# Mutating a nanobody against a bacterial cupin domain-containing protein

Target, a bacterial cupin domain-containing protein: MTSAYMQYPTGLDFCPLLEGLERDHCQCPHWGYVIEGSIRVNYEDGTEEVVGAGEIYYWPSGHTVFVEEAVKMVEFSPHDQMSQVLAHVVGKL

Starting nanobody, numbered sequentially along the chain: QVQLVESGGGLVQAGGSLRLSCTASGYIDRFHSIAWYRQAPGKERELVAAIYKDGSTDYADSVKGRFTISRDNTKNTVSLQMDSLKPEDTAVYYCNAELSAYGLRMRMFFWGQGTQVTVSS

The predicted pose of the binder on its target:
């Protein structure tokens, strides 16, 4: 498992960063907790979920995210899958 | 791969030395910084040493002159050489890497699982 702490600003959209991955979505599952702020997850089937401060989340394969209010959050992900997604994202930065 | 694996911990007598290693395959030169933190029982996690992308370093006052952080990009490894060890250096030592895109104001911090260092008197 990869353990991460993230700080993301209001309005950050991961859709452009995930283009080119399988179906243009993150296929790495994430488990996490939002410390402050709020983040919206959009799934391949068109459904969405907003996670706010004090909430735990599980994001299965096939998601993108958009930061509604600047977040501080902790997240846990499988090593190999997270490494592939991160390599892709880093290449777009 | 973003995989932070610590090694080199163990039991050593006071005055001894240990060398910790943190391997970050394929990305060691992409991180803004790589640092060692430590946490003793009942205490908060504290910064020990950091090495930045430009090669500059920082050290906690309590370890200056005894610990040396270094980077080997050919092995994708950051090492902490710990000399003149004291019982108060006893802690779990964690590798931490910061990946940042400041133009997007995006910061990510990754942690290893830690390696135990025990210094007996």
């Amino acid at each position: 498992m990869t353990s991460a702490y993230m700080q993301y600003p209001t309005g950050l959209d991961f859709c452009p960063l995930l283009e080119g991955l399988e179906r243009d979505h993150c296929q790495c599952p994430h488990w996490g907790y939002v410390i402050e702020g709020s983040i919206r997850v959009n799934y391949e089937d068109g459904t969405e979920e907003v996670v706010g401060a004090g909430e735990i989340y599980y994001w299965p394969s096939g998601h993108t995210v958009f930061v509604e209010e600047a977040v501080k959050m902790v997240e846990f992900s499988p090593h190999d899958q997270m490494s592939q997604v991160l390599a892709h994202v880093v290449g777009k930065l | 791969q973003v995989q932070l694996v610590e090694s080199g911990g163990g039991l050593v007598q006071a005055g001894g030395s240990l060398r910790l290693s943190c391997t970050a395959s394929g990305y060691i030169d992409r991180f803004h910084s790589i640092a060692w933190y430590r946490q003793a029982p009942g205490k908060e996690r504290e910064l020990v040493a950091a090495i930045y992308k430009d090669g500059s370093t920082d050290y906690a006052d309590s370890v200056k002159g005894r610990f040396t952080i270094s980077r080997d990009n050919t092995k994708n490894t950051v090492s902490l050489q710990m000399d003149s060890l004291k019982p108060e250096d006893t802690a779990v030592y964690y590798c931490n890497a910061e990946l940042s895109a400041y133009g997007l104001r995006m910061r990510m911090f990754f942690w290893g699982q830690g390696t135990q260092v025990t210094v007996s008197s």

All structures here were modelled, and every effect on binding is a prediction rather than a measurement.

Round 1. The nanobody's His32 was mutated to Tyr, Lys53 to Leu and Ser56 to Thr. None of the original residues touched the target consistently. The modelled interface deteriorated sharply, and the starting design remained the incumbent. The variant could not be placed reliably on the target, which the contacts do not explain.

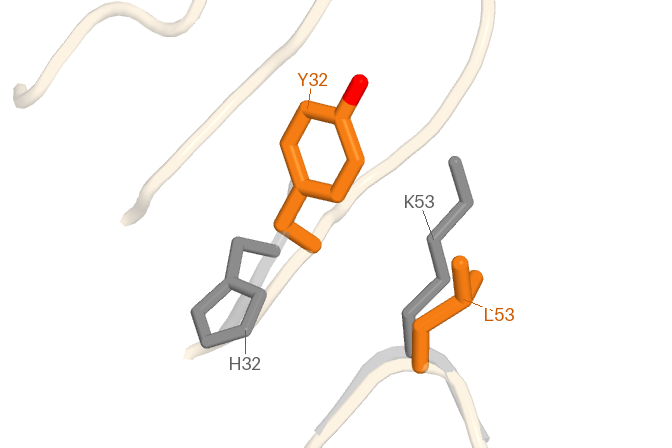
His32 to Tyr and Lys53 to Leu on the earlier pose, with old side chains gray, new ones orange and no target residue (blue in these close-ups) near enough to draw. Only one of the repeated predictions is pictured each time, with dashes for its possible hydrogen bonds; some don't hold up in repeat predictions, and the text doesn't count them.

Round 2. In CDR3, Phe109 went to Asp and Phe110 to Tyr. Phe109 had lain against target Tyr5, sharing a backbone hydrogen bond with it, while Phe110 touched target Thr2, Ala4 and Leu86. The pair was predicted to be severely damaging. No trustworthy pose emerged, possibly because both mutations brought polar groups into hydrophobic packing.

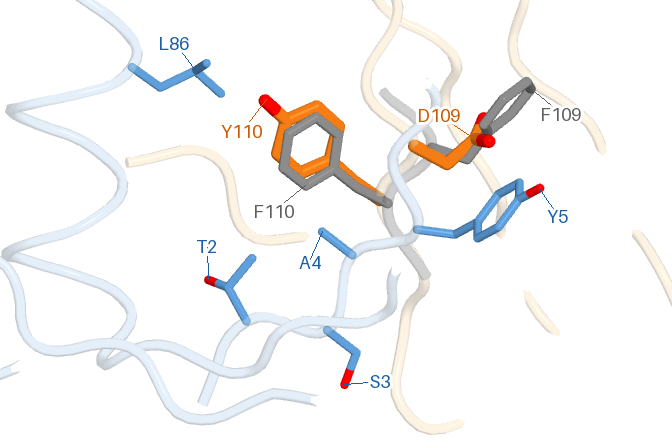
Phe109 to Asp and Phe110 to Tyr on the earlier pose, near target Tyr5, Ala4 and Leu86.

Round 3. His32 went to Tyr, Ala101 to Gly and Leu104 to Gly. His32 had no regular partner, Ala101 rested on target Leu93, and Leu104 grazed target Pro9 and Leu93. This variant came out ahead in the prediction and became the incumbent. None of the new residues made lasting contact, and binder Leu99 left target Leu86, so added packing was not an evident cause. Glycine may have let CDR3 bend more comfortably. Tyr32 alone was evidently not enough to cause the collapse in round 1.

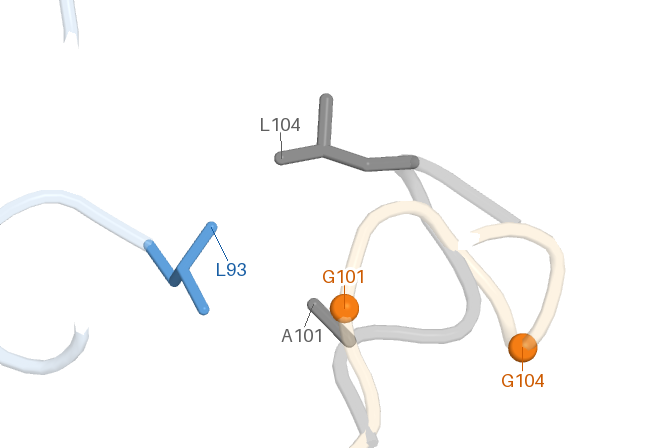
Ala101 to Gly and Leu104 to Gly, near target Leu93.

Round 4. Arg30 was changed to Lys, Ser33 to Ala and Ser56 to Gly. Only Arg30 had engaged the target, touching Val90 and hydrogen-bonding to its backbone. The mutations were predicted to be tolerated without benefit, so the incumbent stayed. Lys30 kept the packing without the bond, and binder Tyr102 reached target Leu17. The bond therefore seemed dispensable.

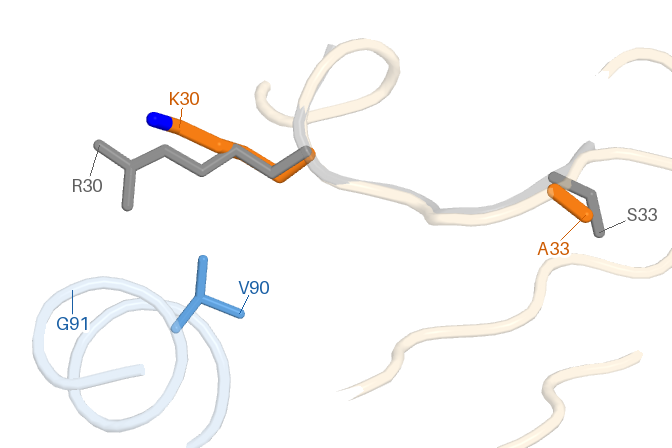
Arg30 to Lys and Ser33 to Ala, with target Val90 and Gly91.

Round 5. Tyr27 went to Asn and Met108 to Asp. Tyr27 had covered target Ala87 and Val90, and Met108 had nestled among target Met6, Tyr8 and Leu86. Predicted affinity was far lower, and the model found no dependable binding arrangement. Burying a carboxylate is costly because it must shed water, making Asp108 a likely culprit, although Asn27 also gave up a ring.

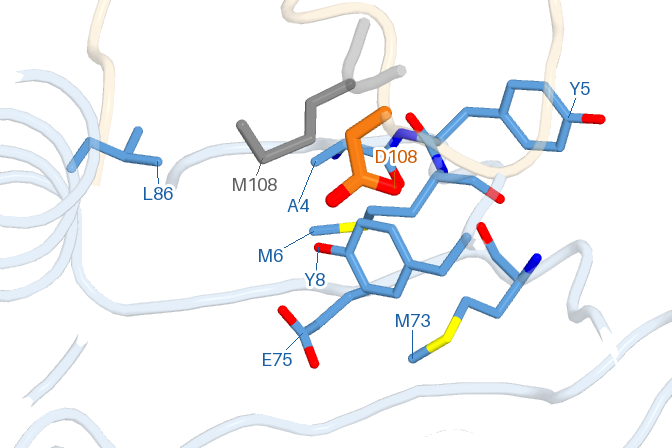
Met108 to Asp on the earlier pose, among target residues including Met6, Tyr8 and Leu86.

Round 6. Tyr102 was replaced by His, Arg107 by Gly and Phe109 by Tyr. Tyr102 had touched target Leu12 and Leu93, while Arg107 and Phe109 paired through their backbones with target Gln7 and Tyr5. The set was predicted to destabilize the complex greatly, and its pose was uncertain. Glycine favors strands poorly and may have loosened that pairing, but the other mutations could have contributed.

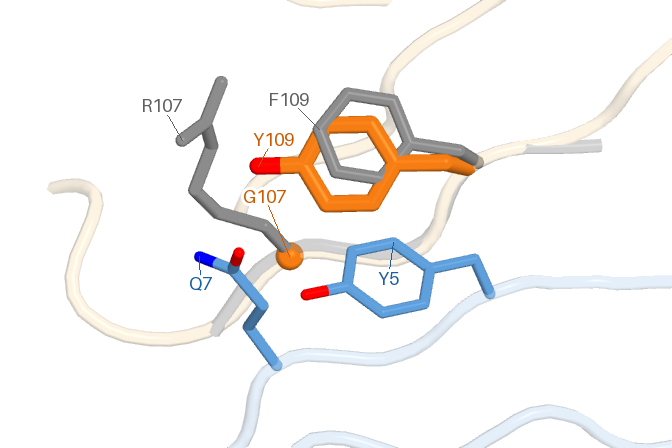
Arg107 to Gly and Phe109 to Tyr, beside target Gln7 and Tyr5.

Round 7. Tyr27, on target Ala87 and Val90, went to Leu, as did Arg107, the backbone partner of target Gln7. Predicted affinity was essentially unchanged, and the incumbent was retained. Leu27 met target Leu86 instead, and Leu107 preserved the backbone bond while leaning on Gln7. Binder Trp111 lost its bond to target Ser3 as other contacts formed. Position 107 apparently needed a strand-compatible residue more than a positive charge.

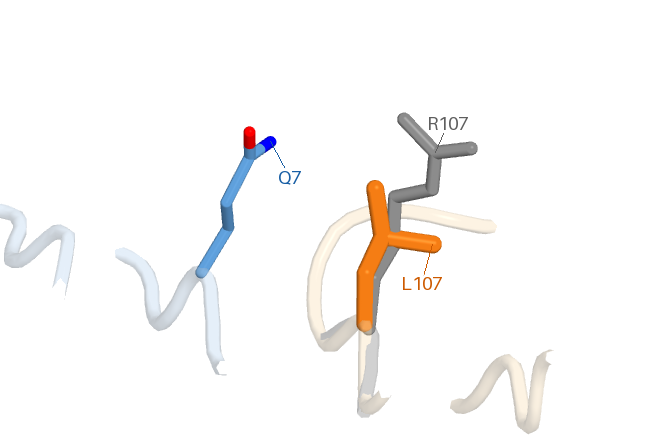
Arg107 to Leu, beside target Gln7.

Round 8. Arg105 went to Tyr, and Phe109 and Phe110 each to Trp. They had contacted, respectively, target Pro9, target Tyr5, and the patch formed by target Thr2, Ala4 and Leu86. The variant came out behind in the prediction. Those contacts survived, with Trp109 adding target Gln7 and Trp110 adding target Met82. The larger rings may have fitted awkwardly, so touching more of the target was no guarantee of improvement.

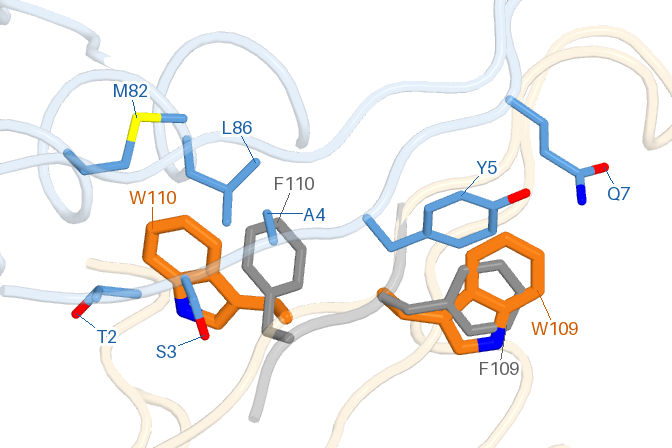
Phe109 to Trp and Phe110 to Trp, with target residues including Tyr5, Gln7, Met82 and Leu86.

Round 9. Phe31 in CDR1 was mutated to Tyr and Gly103 in CDR3 to Asn, neither having had a consistent target partner. The modelled interface improved, giving a new incumbent. Tyr31 brushed target Leu86 and Val90, while Asn103 stayed clear. Binder Val2 moved from target Leu86 to His79, and binder Gln3 formed backbone hydrogen bonds to target His79 and Ser83. A subtle reseating against the target helix may explain the gain, which cannot be assigned to either mutation.

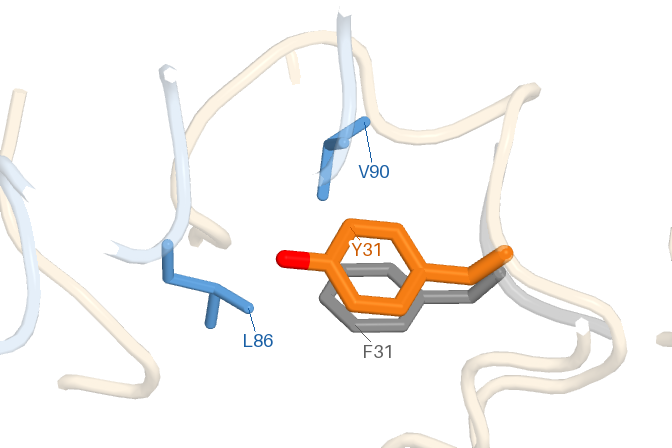
Phe31 to Tyr, near target Leu86 and Val90.

Round 10. Tyr102 went to His and Phe110 to Met. In the incumbent, Tyr102 spanned target Leu12, Leu17 and Leu93, and Phe110 bridged target Ala4 and Leu86. Predicted affinity was lower. His102 held only Leu12 and Met110 only Leu86, suggesting that both covered these hydrophobic surfaces less well than the original rings.

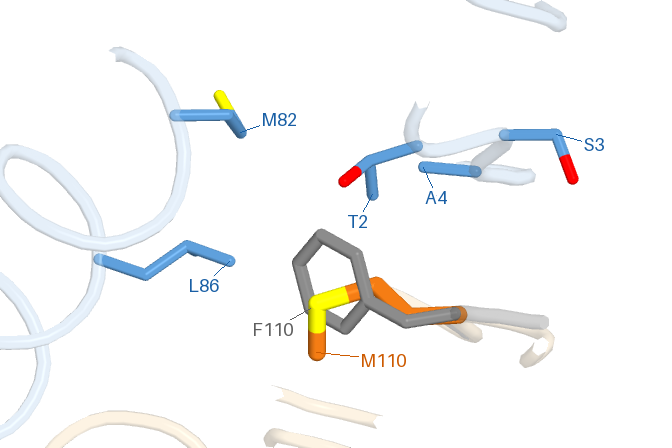
Phe110 to Met, with target residues including Ala4 and Leu86.

Round 11. Tyr31, lightly touching target Leu86 and Val90, reverted to Phe, while Tyr102, on target Leu12, Leu17 and Leu93, went to His. The combination was predicted to be damaging. Phe31 lost contact, His102 again kept only Leu12, and binder Gln3 lost its bond to target Ser83. Histidine was probably too small and polar for the leucine cluster, though the reversion may also have mattered.

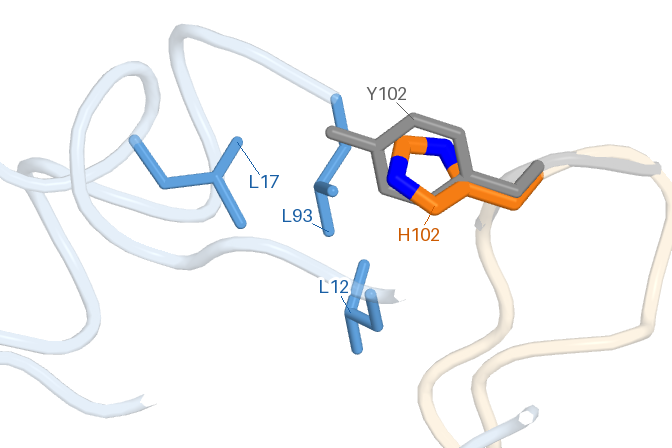
Tyr102 to His, with target Leu12, Leu17 and Leu93.

Round 12. Tyr102 was changed to Thr and Phe110 to Tyr, at the target's leucine cluster and its Ala4 and Leu86 patch, respectively. This design fell far behind in the prediction. Thr102 only skimmed Leu12, whereas Tyr110 kept its partners and added target Thr2. Lost coverage of the leucines was the visible defect, but burying the new hydroxyl at 110 may also have been costly, as suspected in round 2.

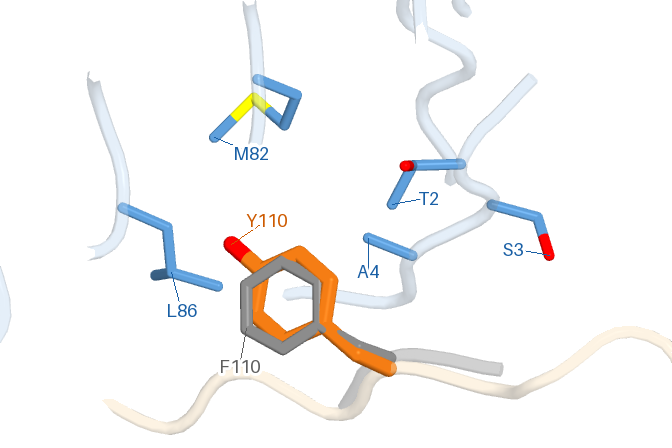
Phe110 to Tyr, with target residues including Thr2, Ala4 and Leu86.

Round 13. Tyr31, at the edge of target Leu86 and Val90, went to Arg, and Tyr102, on the leucine cluster, to Phe. These mutations were predicted to destabilize the complex. Phe102 retained all of its predecessor's partners and Arg31 lay against Val90, but binder Val2 and Gln3 lost their hold on the target helix. That pointed toward position 31, without excluding a role for the Tyr102 hydroxyl.

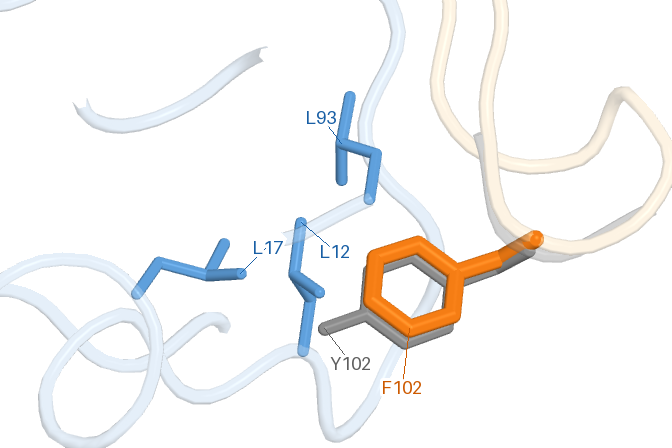
Tyr102 to Phe, with target Leu12, Leu17 and Leu93.

Round 14. Tyr31 went to Phe, Ile34 to Met and Asn103 to Gly. Of these, only Tyr31 had reached the target, faintly, at Leu86 and Val90. The modelled interface deteriorated. None of the replacements made steady contact, and binder Gln3 lost its bonds to target His79 and Ser83. Undoing round 9 seemed to undo its benefit, although Met34 was not tested separately.

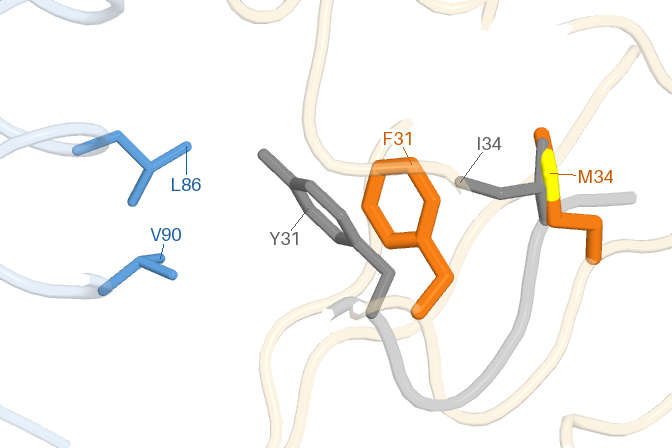
Tyr31 to Phe and Ile34 to Met, with target Leu86 and Val90.

Round 15. Within CDR1, Asp29 went to Leu, Arg30 to Lys and Ile34 to Val. Arg30 had rested on target Val90, and the others had no regular partner. The set was predicted to be advantageous and became the incumbent. None of the new side chains touched the target consistently. Binder Gln3 switched from the helix to the backbone of target Ser3, binder Ser25 made a backbone hydrogen bond to target His79, and binder Tyr27 settled on target Ser83. The benefit was probably indirect, through a repositioned CDR1.

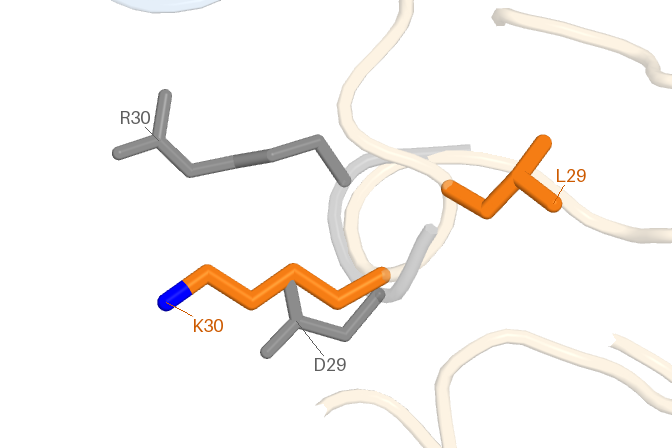
Asp29 to Leu and Arg30 to Lys, with the old binder laid onto the new pose and no target residue near enough to draw.

Round 16. Gly26 was mutated to Ala, Arg105 to Tyr and Met106 to Leu. Gly26 had grazed target Ser83, Arg105 touched target Pro9, and Met106 reached target Tyr8, Leu12, Phe14 and Leu17. Predicted affinity was much lower, with no credible pose. Branched leucine may not have fitted where flexible methionine did, though Ala26 could have strained CDR1, and Tyr105 had already appeared in a losing variant.

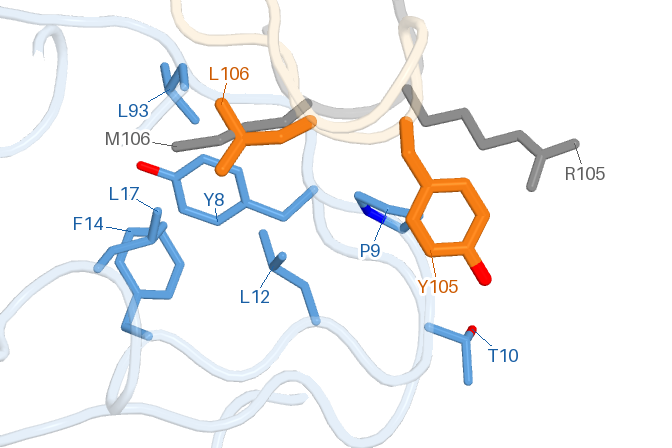
Met106 to Leu and Arg105 to Tyr, with target residues including Tyr8, Pro9, Leu12, Phe14 and Leu17.

The best design was the round 15 incumbent, which carried the mutations of rounds 3, 9 and 15. It came out far ahead of the start in the prediction, with a confidently modelled interface.

Its sequence: QVQLVESGGGLVQAGGSLRLSCTASGYILKYYSVAWYRQAPGKERELVAAIYKDGSTDYADSVKGRFTISRDNTKNTVSLQMDSLKPEDTAVYYCNAELSGYNGRMRMFFWGQGTQVTVSS

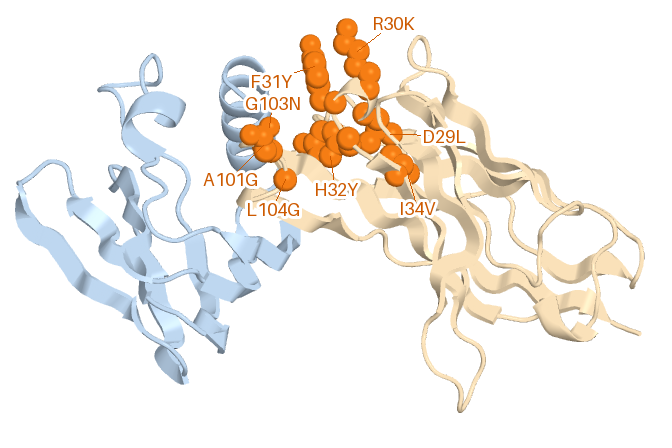
The final complex, with the target pale blue, the binder pale orange and side chains that differ from the start as orange spheres.

Against this target, the predictions favored a CDR3 that paired with the N-terminal strand, joining binder 107 and 109 to the backbone of target Gln7 and Tyr5. Arg or Leu served at 107. Hydrophobic side chains carried the surrounding interface: Met106 on target Tyr8, Leu12, Phe14 and Leu17, Met108 on Met6, Tyr8 and Leu86, Phe109 on Tyr5, and Phe110 on Thr2, Ala4 and Leu86. A large aromatic at 102, preferably Tyr, covered the target's leucine cluster, while binder Leu99 met Val90 and Leu93. Along the target helix, the favored design used the backbone of binder Ser25 at His79, Tyr27 at Ser83 and Leu86, and Tyr31 at Val90.

The predictions argued against Asp at 108 or 109, Gly at 107, Leu at 106, His or Thr at 102, and replacing Tyr31, Arg105, Phe109 or Phe110, although each was tested only alongside other mutations. The predicted gains came from leaving the hydrophobic core intact and adjusting loop residues that had little direct contact with the target.